Client: The target is a restriction endonuclease from unclassified Methanosarcina; the sequence may be one domain of it.
Target: MDGYKFEEFMKCVYEDLGYSVYHTPFSGDQGADLILTSKRKTKIAVQVKRYSGKVSNSAVQEVVAAKGFYKCTEGIVVTNSYFTDSAKQLAEANFIDLVDRNELEKLINTIHD
Starting minibinder: MKKEEIKEFLKGMGVDDLLKFYSAVLQAMDENPDDEEVAEELEEIADVMLELLIEIVKKKKKKK

Co-folded model of the target and the binder:
């Protein structure tokens, strides 16, 4: 059950930002924890990583696969930590958005607006 | 430590501080992998911190 509460928190954040959010079931280990649908009907696969250390490029690989499985056009990896340089390079190459602790703080503060 | 005591200790922390402390709690769990009692206590603290963060998000949404 580690990390499920963090996923619930991220669901609340993205719902407040205006997304419709589907929390994937525990048995659906296809590389995404949340599926967001924007107002323009864009689908986004989100993988949520609860780590004490830096998140590696393997998380990016997983969300790229999740985009295919869930038929999303965009992918995001979210963490309460930071990403390795290799994760950033792979995400840039595959057009995956990375949300580290600094970006997460900005998202939550945007809710104030 | 009881859930209410954890909440009282963390009461008044802002989002930035809660996120930093949450990461520190996760690091402490990783540094004590063989101590199940410590891991359970740290996991409970982590869950309470996330509950507080959820409350912050929901409160600010209602105040909009």
């Amino acid at each position: 059950m580690d990390g499920y509460k963090f996923e619930e928190f991220m669901k609340c954040v993205y719902e407040d930002l205006g997304y419709s959010v589907y929390h994937t079931p525990f048995s659906g280990d296809q590389g995404a924890d949340l599926i967001l649908t924007s107002k323009r009907k864009t689908k986004i696969a989100v993988q949520v990583k609860r780590y004490s250390g830096k998140v590696s490029n393997s998380a990016v690989q997983e969300v790229v696969a999740a985009k295919g499985f869930y038929k999303c056009t965009e992918g995001i990896v979210v963490t309460n930590s930071y990403f390795t340089d290799s994760a950033k390079q792979l995400a840039e190459a595959n057009f995956i958005d990375l949300v580290d602790r600094n970006e997460l703080e900005k998202l939550i503060n945007t809710i104030h607006d | 430590m009881k859930k209410e005591e954890i909440k009282e200790f963390l009461k008044g922390m802002g989002v930035d501080d809660l996120l930093k402390f949450y990461s520190a709690v996760l690091q402490a769990m990783d540094e004590n992998p063989d101590d199940e009692e410590v891991a359970e206590e740290l996991e409970e603290i982590a869950d309470v911190m996330l509950e507080l963060l959820i409350e912050i998000v929901k409160k600010k949404k209602k105040k909009k």

Consultant: Every effect on binding discussed here, like every structure, comes from a structure prediction model and not from a laboratory test.

Client: The first variant carries two swaps in the binder's helix 3, E51A and L53F. How does it compare with the starting design?

Consultant: In the starting design, E51 lies against the target's K5 and forms a salt bridge with it, while L53 packs against the target's F9. The variant ranks worse, so the starting design remains the incumbent, the best design so far. A51 makes only slight contact with K5, and F53 still packs on F9. The whole pose also shifts. Losing a negative charge beside a lysine is the likelier cause, though the two swaps are not separated.

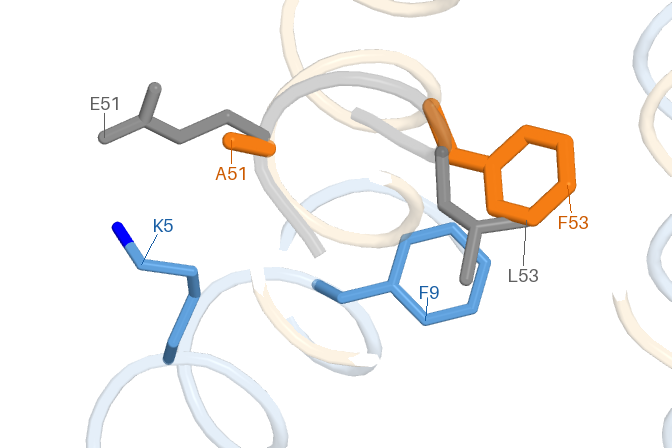
Close-up of E51A and L53F with the target's K5 and F9; the old side chains are gray, the new ones orange and the target's residues blue. Each close-up shows one of several predicted models, with close polar atoms joined by dashes; the discussion ignores those that don't recur across predictions.

Client: Next, Y22T in helix 2 together with I54E in helix 3. What do those two residues do beforehand?

Consultant: Y22 packs against the target's R50 and N80, and I54 sits on its E8 and F9. Predicted affinity decreases sharply with the pair, and neither swap is kept. The model does not settle on a placement for either new side chain, so there are no new contacts to read. One plausible reason is that E54 brings a negative charge to a spot beside the target's own E8, where an oily side chain had been.

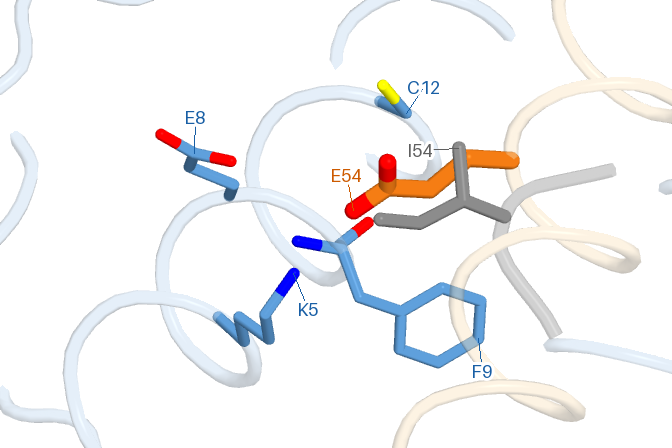
Close-up of I54E with the target's K5, E8, F9 and C12.

Client: Then Q27M and M29S, both in helix 2.

Consultant: Both old residues sit at the margin: Q27 grazes the target's S52, and M29 grazes R50. The variant ranks level with the incumbent, which stays in place. M27 touches S52 as lightly as before, and S29 has no lasting contact with the target. Side chains that contribute so little contact can probably change without much effect.

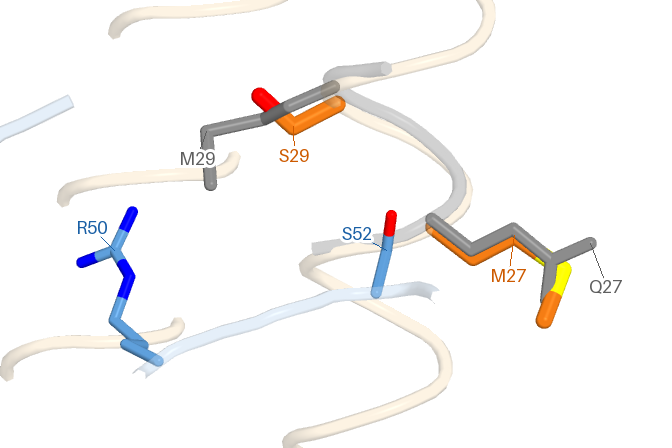
Close-up of Q27M and M29S with the target's R50 and S52.

Client: What about two charge reversals, K20E in helix 2 and E43R in helix 3?

Consultant: K20 has only a light contact with the target's R101. E43 has more to do: it forms a salt bridge with R50 but also lies against D2, which carries the same charge as itself. The pair is predicted to be tolerated, with no real change in rank, and is not carried forward. E20 still only brushes R101. R43 gives up the salt bridge with R50 and gains one with D2, and that exchange of one charge pair for another may be why the result is even.

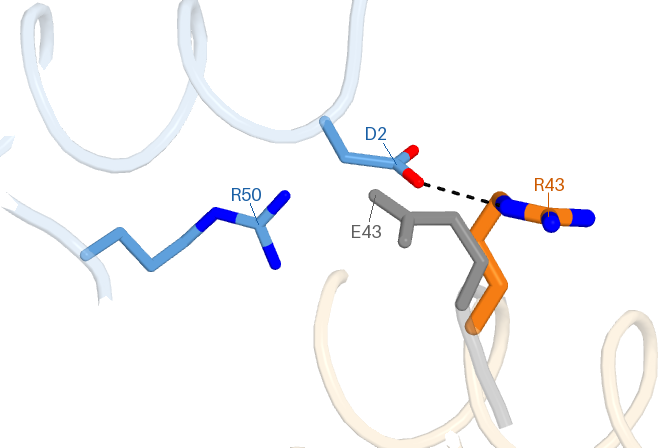
Close-up of E43R with the target's D2 and R50.

Client: L19K and M29E, again in helix 2?

Consultant: L19 packs among the target's R101, L104 and E105, while M29 makes slight contact with R50. This variant comes out behind in the prediction, and the starting design is still the incumbent. Neither new side chain is placed with confidence. A likely factor is that K19 puts a charged group where an oily one had packed, but M29E came with it and could share the blame.

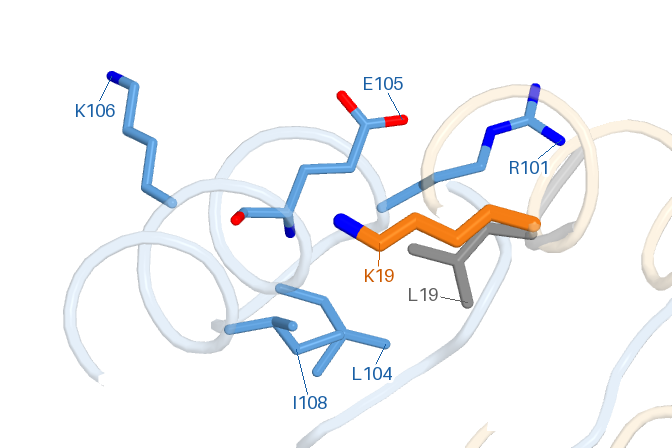
Close-up of L19K, laid onto the earlier design's pose, with the target's R101, L104, E105, K106 and I108.

Client: Now L26V in helix 2 with L53Q in helix 3.

Consultant: L26 packs against the target's R50 and S52, and L53 against F9. The variant is a poorer predicted binder and is dropped. Again the model gives no dependable position for the new residues. Valine is smaller than leucine, and glutamine is polar where the neighbor is aromatic, so both swaps probably weaken oily packing. Which matters more cannot be told from this pair.

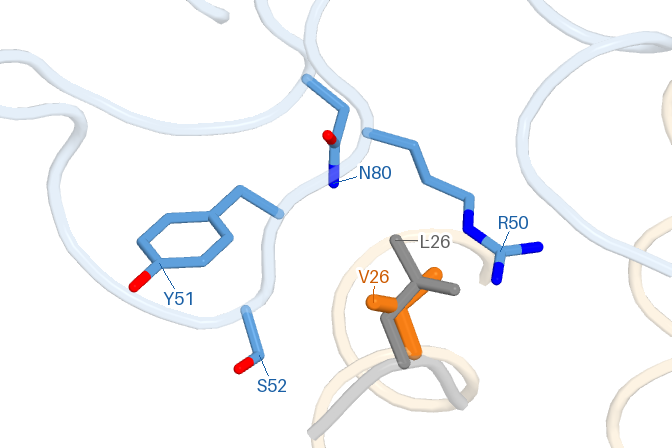
Close-up of L26V with the target's R50, Y51, S52 and N80.

Client: L53F appears again, this time with A46E. Both are in helix 3.

Consultant: A46 has no lasting contact with the target, and L53 packs on its F9. This variant ranks better and becomes the incumbent, so E46 and F53 are carried forward. E46 forms a salt bridge with the target's R50 and a hydrogen bond with its N80. F53 now packs on F9, I108 and I111, in a shifted pose. A negative charge facing an arginine is a probable source of the gain. L53F fell short in the company of E51A, so its own share stays open.

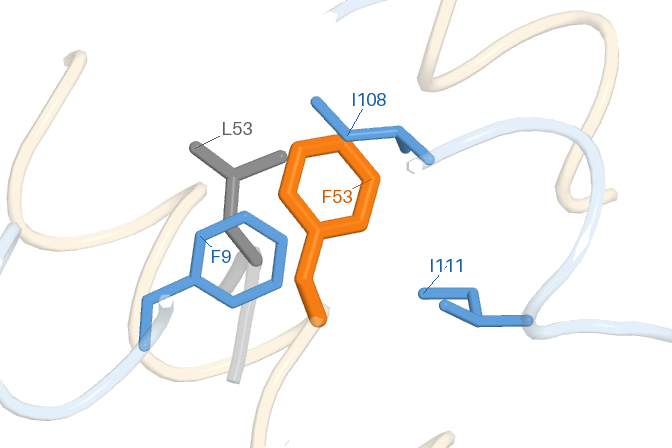
Close-up of L53F with the target's F9, I108 and I111.

Client: On that new incumbent, the swaps are L26V, E46A and K61G.

Consultant: In the shifted pose, L26 packs on the target's N80 and R101. E46 holds R50 and N80 as just described, and K61, near the end of helix 3, lightly touches E15 and D16. The triple swap is predicted to be strongly damaging, so the incumbent holds. V26 moves to R50 and S52, A46 merely brushes R50, and G61 brushes D16, as the pose shifts once more. Losing the charge opposite R50 is a likely contributor, though three swaps at once leave the blame shared.

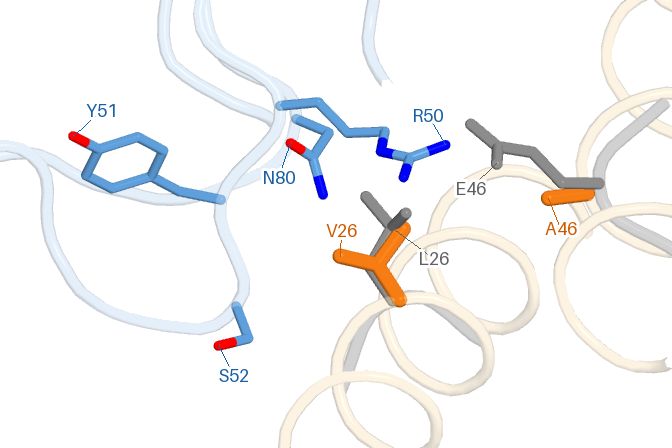
Close-up of L26V and E46A, with the old binder laid onto the new pose, showing the target's R50, Y51, S52 and N80.

Client: L26E, E43K and E46D, then. D46 at least keeps its charge.

Consultant: It does, on a shorter side chain. Before the swaps, L26 packs on the target's N80 and R101, E43 packs on M1 while its backbone hydrogen-bonds to R50, and E46 binds R50 and N80. The variant ranks far worse, and nothing is kept. None of the three new residues has a trustworthy placement. Putting a charge in place of the oily L26 may be part of the problem, but the swaps cannot be told apart.

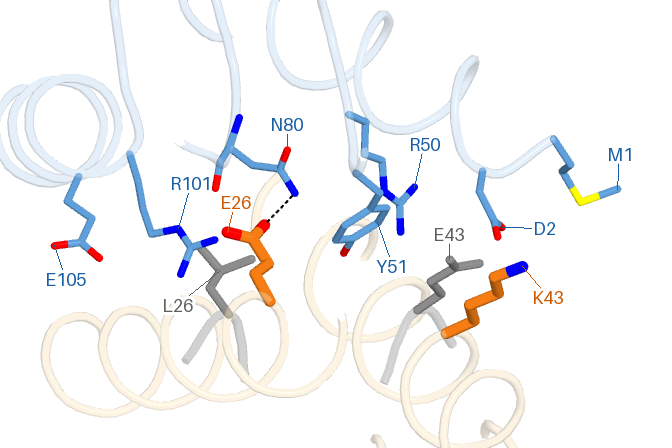
Close-up of L26E and E43K with the target's M1, D2, R50, Y51, N80, R101 and E105.

Client: V57L and K63N, both toward the end of helix 3?

Consultant: V57 packs on the target's C12, D16 and I111, whereas K63 has no steady contact. The variant comes out ahead in the prediction, and both swaps join the incumbent. L57 keeps those three neighbors and adds F9 and V13. N63 still touches nothing steadily. Elsewhere, the binder's K58 gains a salt bridge with the target's E8, and F53 loses its contact with I108. The larger oily side chain at 57 is the more plausible cause, although it was not tried alone.

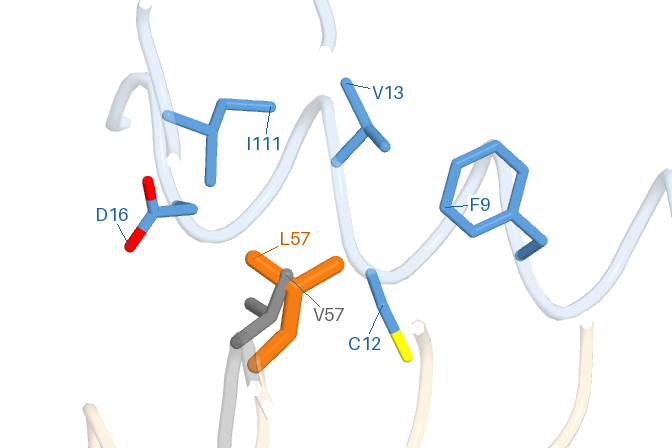
Close-up of V57L with the target's F9, C12, V13, D16 and I111.

Client: Y22W and D30A in helix 2.

Consultant: Y22 now packs on the target's I108. D30 hydrogen-bonds to Y51 and forms a salt bridge with R101. Predicted affinity drops by a wide margin, and the incumbent stays. W22 actually touches more of the target, packing on F6, F9, N80, L104 and I108, but A30 touches nothing steadily. More contact at 22 evidently does not rescue the variant, and the lost charge pair with R101 is a reasonable suspect.

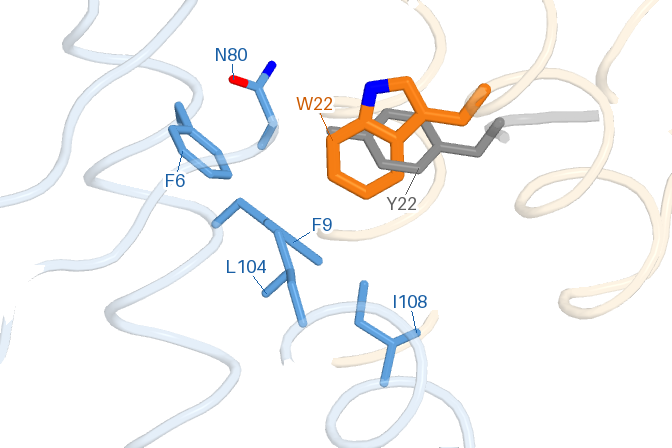
Close-up of Y22W with the target's F6, F9, N80, L104 and I108.

Client: What do L19I in helix 2 and P33E in the following loop do?

Consultant: L19 packs on the target's I108 and N109, and P33 has no steady contact. The variant is a better predicted binder, so I19 and E33 are carried forward. I19 keeps the same two neighbors, and E33 lightly meets Y51. Nearby, the binder's D16 comes to pack on H112 and Y22 gains a hydrogen bond with N80, while E43 loses its backbone bond to R50. Isoleucine is as oily as leucine, which fits the unchanged packing, but the contacts do not show which swap brings the gain.

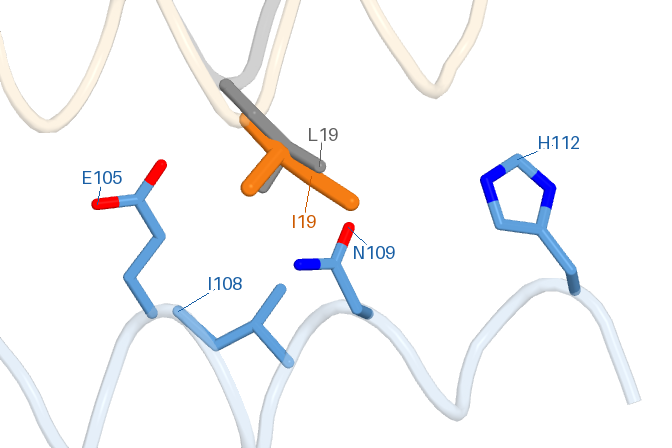
Close-up of L19I with the target's E105, I108, N109 and H112.

Client: Now three swaps: F21L in helix 2, E41F in helix 3 and K64Q at the very end of the chain.

Consultant: F21 and E41 have no steady contact with the target, and K64 only grazes its D16. Even so, the variant ranks better, and all three swaps enter the incumbent. L21 and F41 still have no steady contact, and Q64 grazes D16 just as K64 did. The contacts offer no explanation for this gain.

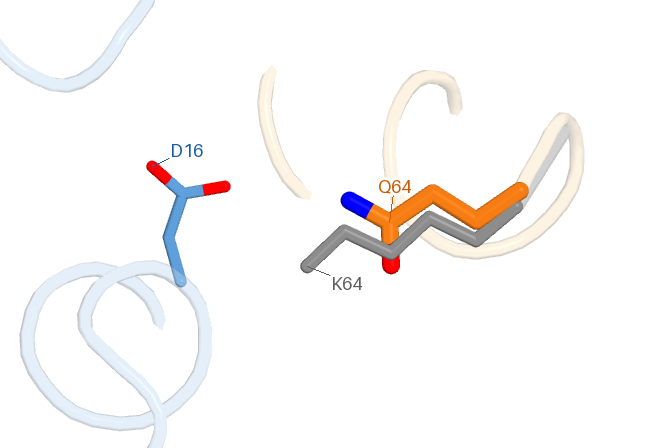
Close-up of K64Q with the target's D16.

Client: V15T and D16F, side by side in helix 2?

Consultant: V15 packs on the target's I111 and H112. The binder's D16 packs on H112 and hydrogen-bonds to it. Together the swaps leave the predicted rank essentially unchanged, so the incumbent is kept. T15 holds both neighbors and adds a hydrogen bond with D113, while F16 loses the one with H112 and makes only light contact with N109 and H112. One polar contact gained and one lost may roughly cancel.

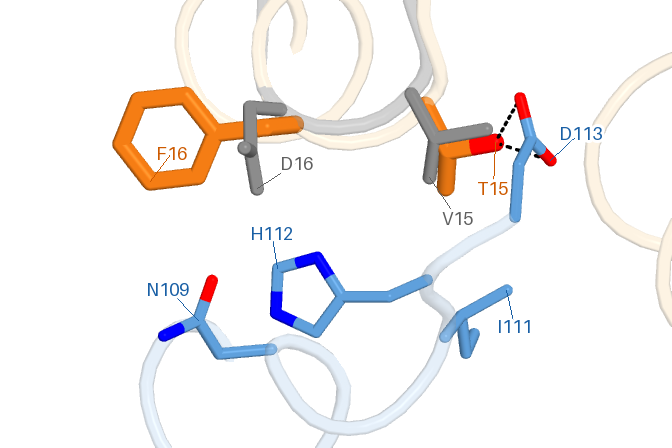
Close-up of V15T and D16F with the target's N109, I111, H112 and D113.

Client: I54A and L57M, in helix 3.

Consultant: I54 packs on the target's E8 and F9, and L57 on F9, C12, V13, D16 and I111. The variant is predicted to be badly damaging, and neither swap is kept. A54 only skims F9 and C12. M57 keeps all its neighbors except D16. Further along the interface, the binder's D47 loses its salt bridge with the target's K5. Alanine is much smaller than isoleucine, so lost packing at 54 is a fair inference, with L57M as a possible accomplice.

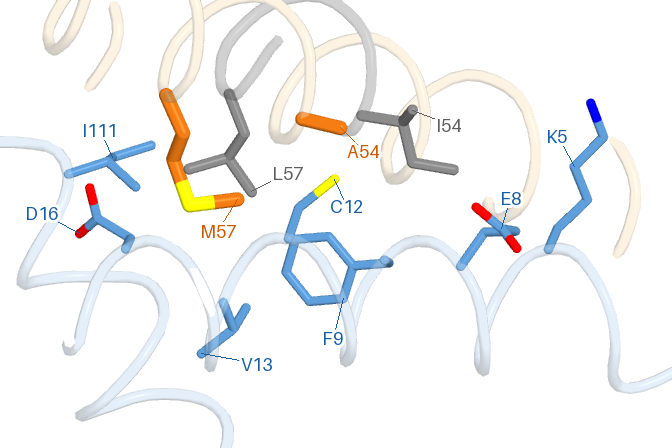
Close-up of I54A and L57M with the target's K5, E8, F9, C12, V13, D16 and I111.

Client: And E46L, L57I and K60R, all in helix 3?

Consultant: E46 pairs with the target's R50 and N80, and L57 packs on the five residues just listed. K60 forms a salt bridge with the target's D16, packs on it, and hydrogen-bonds to the backbone of T110 and I111. The variant falls far behind the incumbent, which is unchanged. L46 merely touches R50 and N80, and I57 loses F9. R60 keeps the salt bridge and the backbone hydrogen bonds. The missing negative charge opposite R50 probably hurts, but the swaps are not separated.

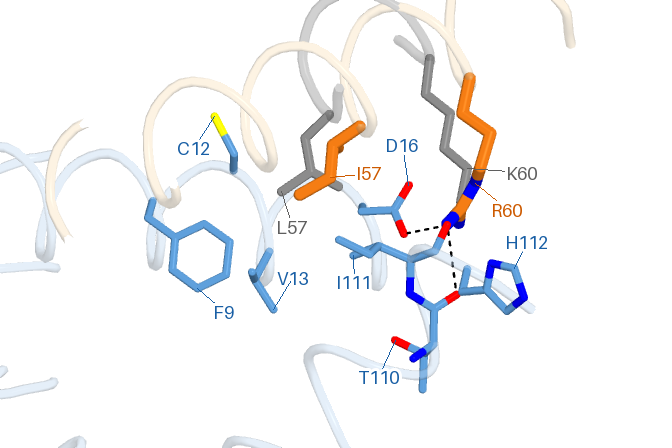
Close-up of L57I and K60R with the target's F9, C12, V13, D16, T110, I111 and H112.

Client: Which design stands at the end, and how does it compare with the start?

Consultant: The best is the incumbent that took in F21L, E41F and K64Q. It also carries L19I, P33E, A46E, L53F, V57L and K63N, and it is a far better predicted binder than the starting design, with a confidently predicted interface.
Final design: MKKEEIKEFLKGMGVDDLIKLYSAVLQAMDENEDDEEVAEFLEEIEDVMLELFIEILKKKKKNQ

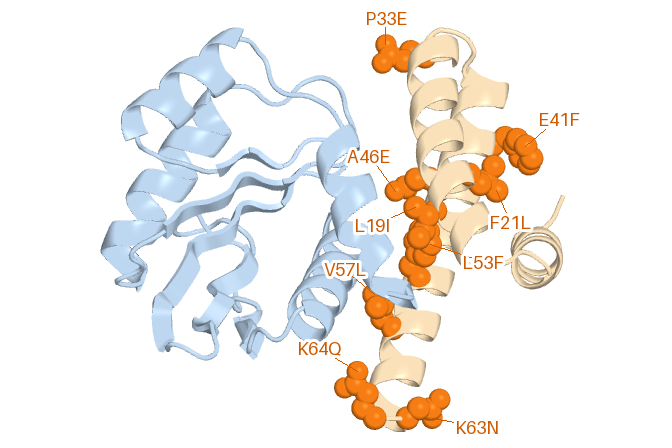
The whole final complex, with the target in pale blue, the binder in pale orange and the side chains that differ from the start as orange spheres.

Client: So what does this target want from a binder?

Consultant: The predictions favor an oily stripe along helix 3, flanked by well-placed charges. L50, F53, I54 and L57 lie over the target's F9 and its neighbors. At 54, both glutamate and alanine appear in variants that rank far worse, so a sizable oily residue looks best. At 57, leucine arrives with a gain, while methionine and isoleucine appear only in poor variants. Phenylalanine at 53 belongs to the best design, but it also appears in a losing pair.

The charges should answer the target's own. Acids suit its basic residues: E46 faces R50, E51 and D47 face K5, and D30 faces R101. Variants that remove the acid at 46, 51 or 30 all rank worse, and shortening E46 to aspartate does too, always alongside other swaps. Lysines suit the acidic patch, with K58 at E8, K60 at D16 and K61 at E15.

On helix 2, the predictions favor an oily residue at 19, where isoleucine serves and lysine does not, and leucine at 26, where valine and glutamate appear only in losing variants. Y22 is best left alone, since threonine and tryptophan both come with large losses. Positions 15, 16, 20 and 27 look more forgiving, at least for the swaps tried.

What to avoid, then, is shrinking or charging the oily stripe, or stripping acids from beside R50, K5 and R101. Most of these swaps were tried in company, so each lesson is a lead to test one swap at a time. Some gains, such as the one with F21L, E41F and K64Q, remain unexplained by contacts.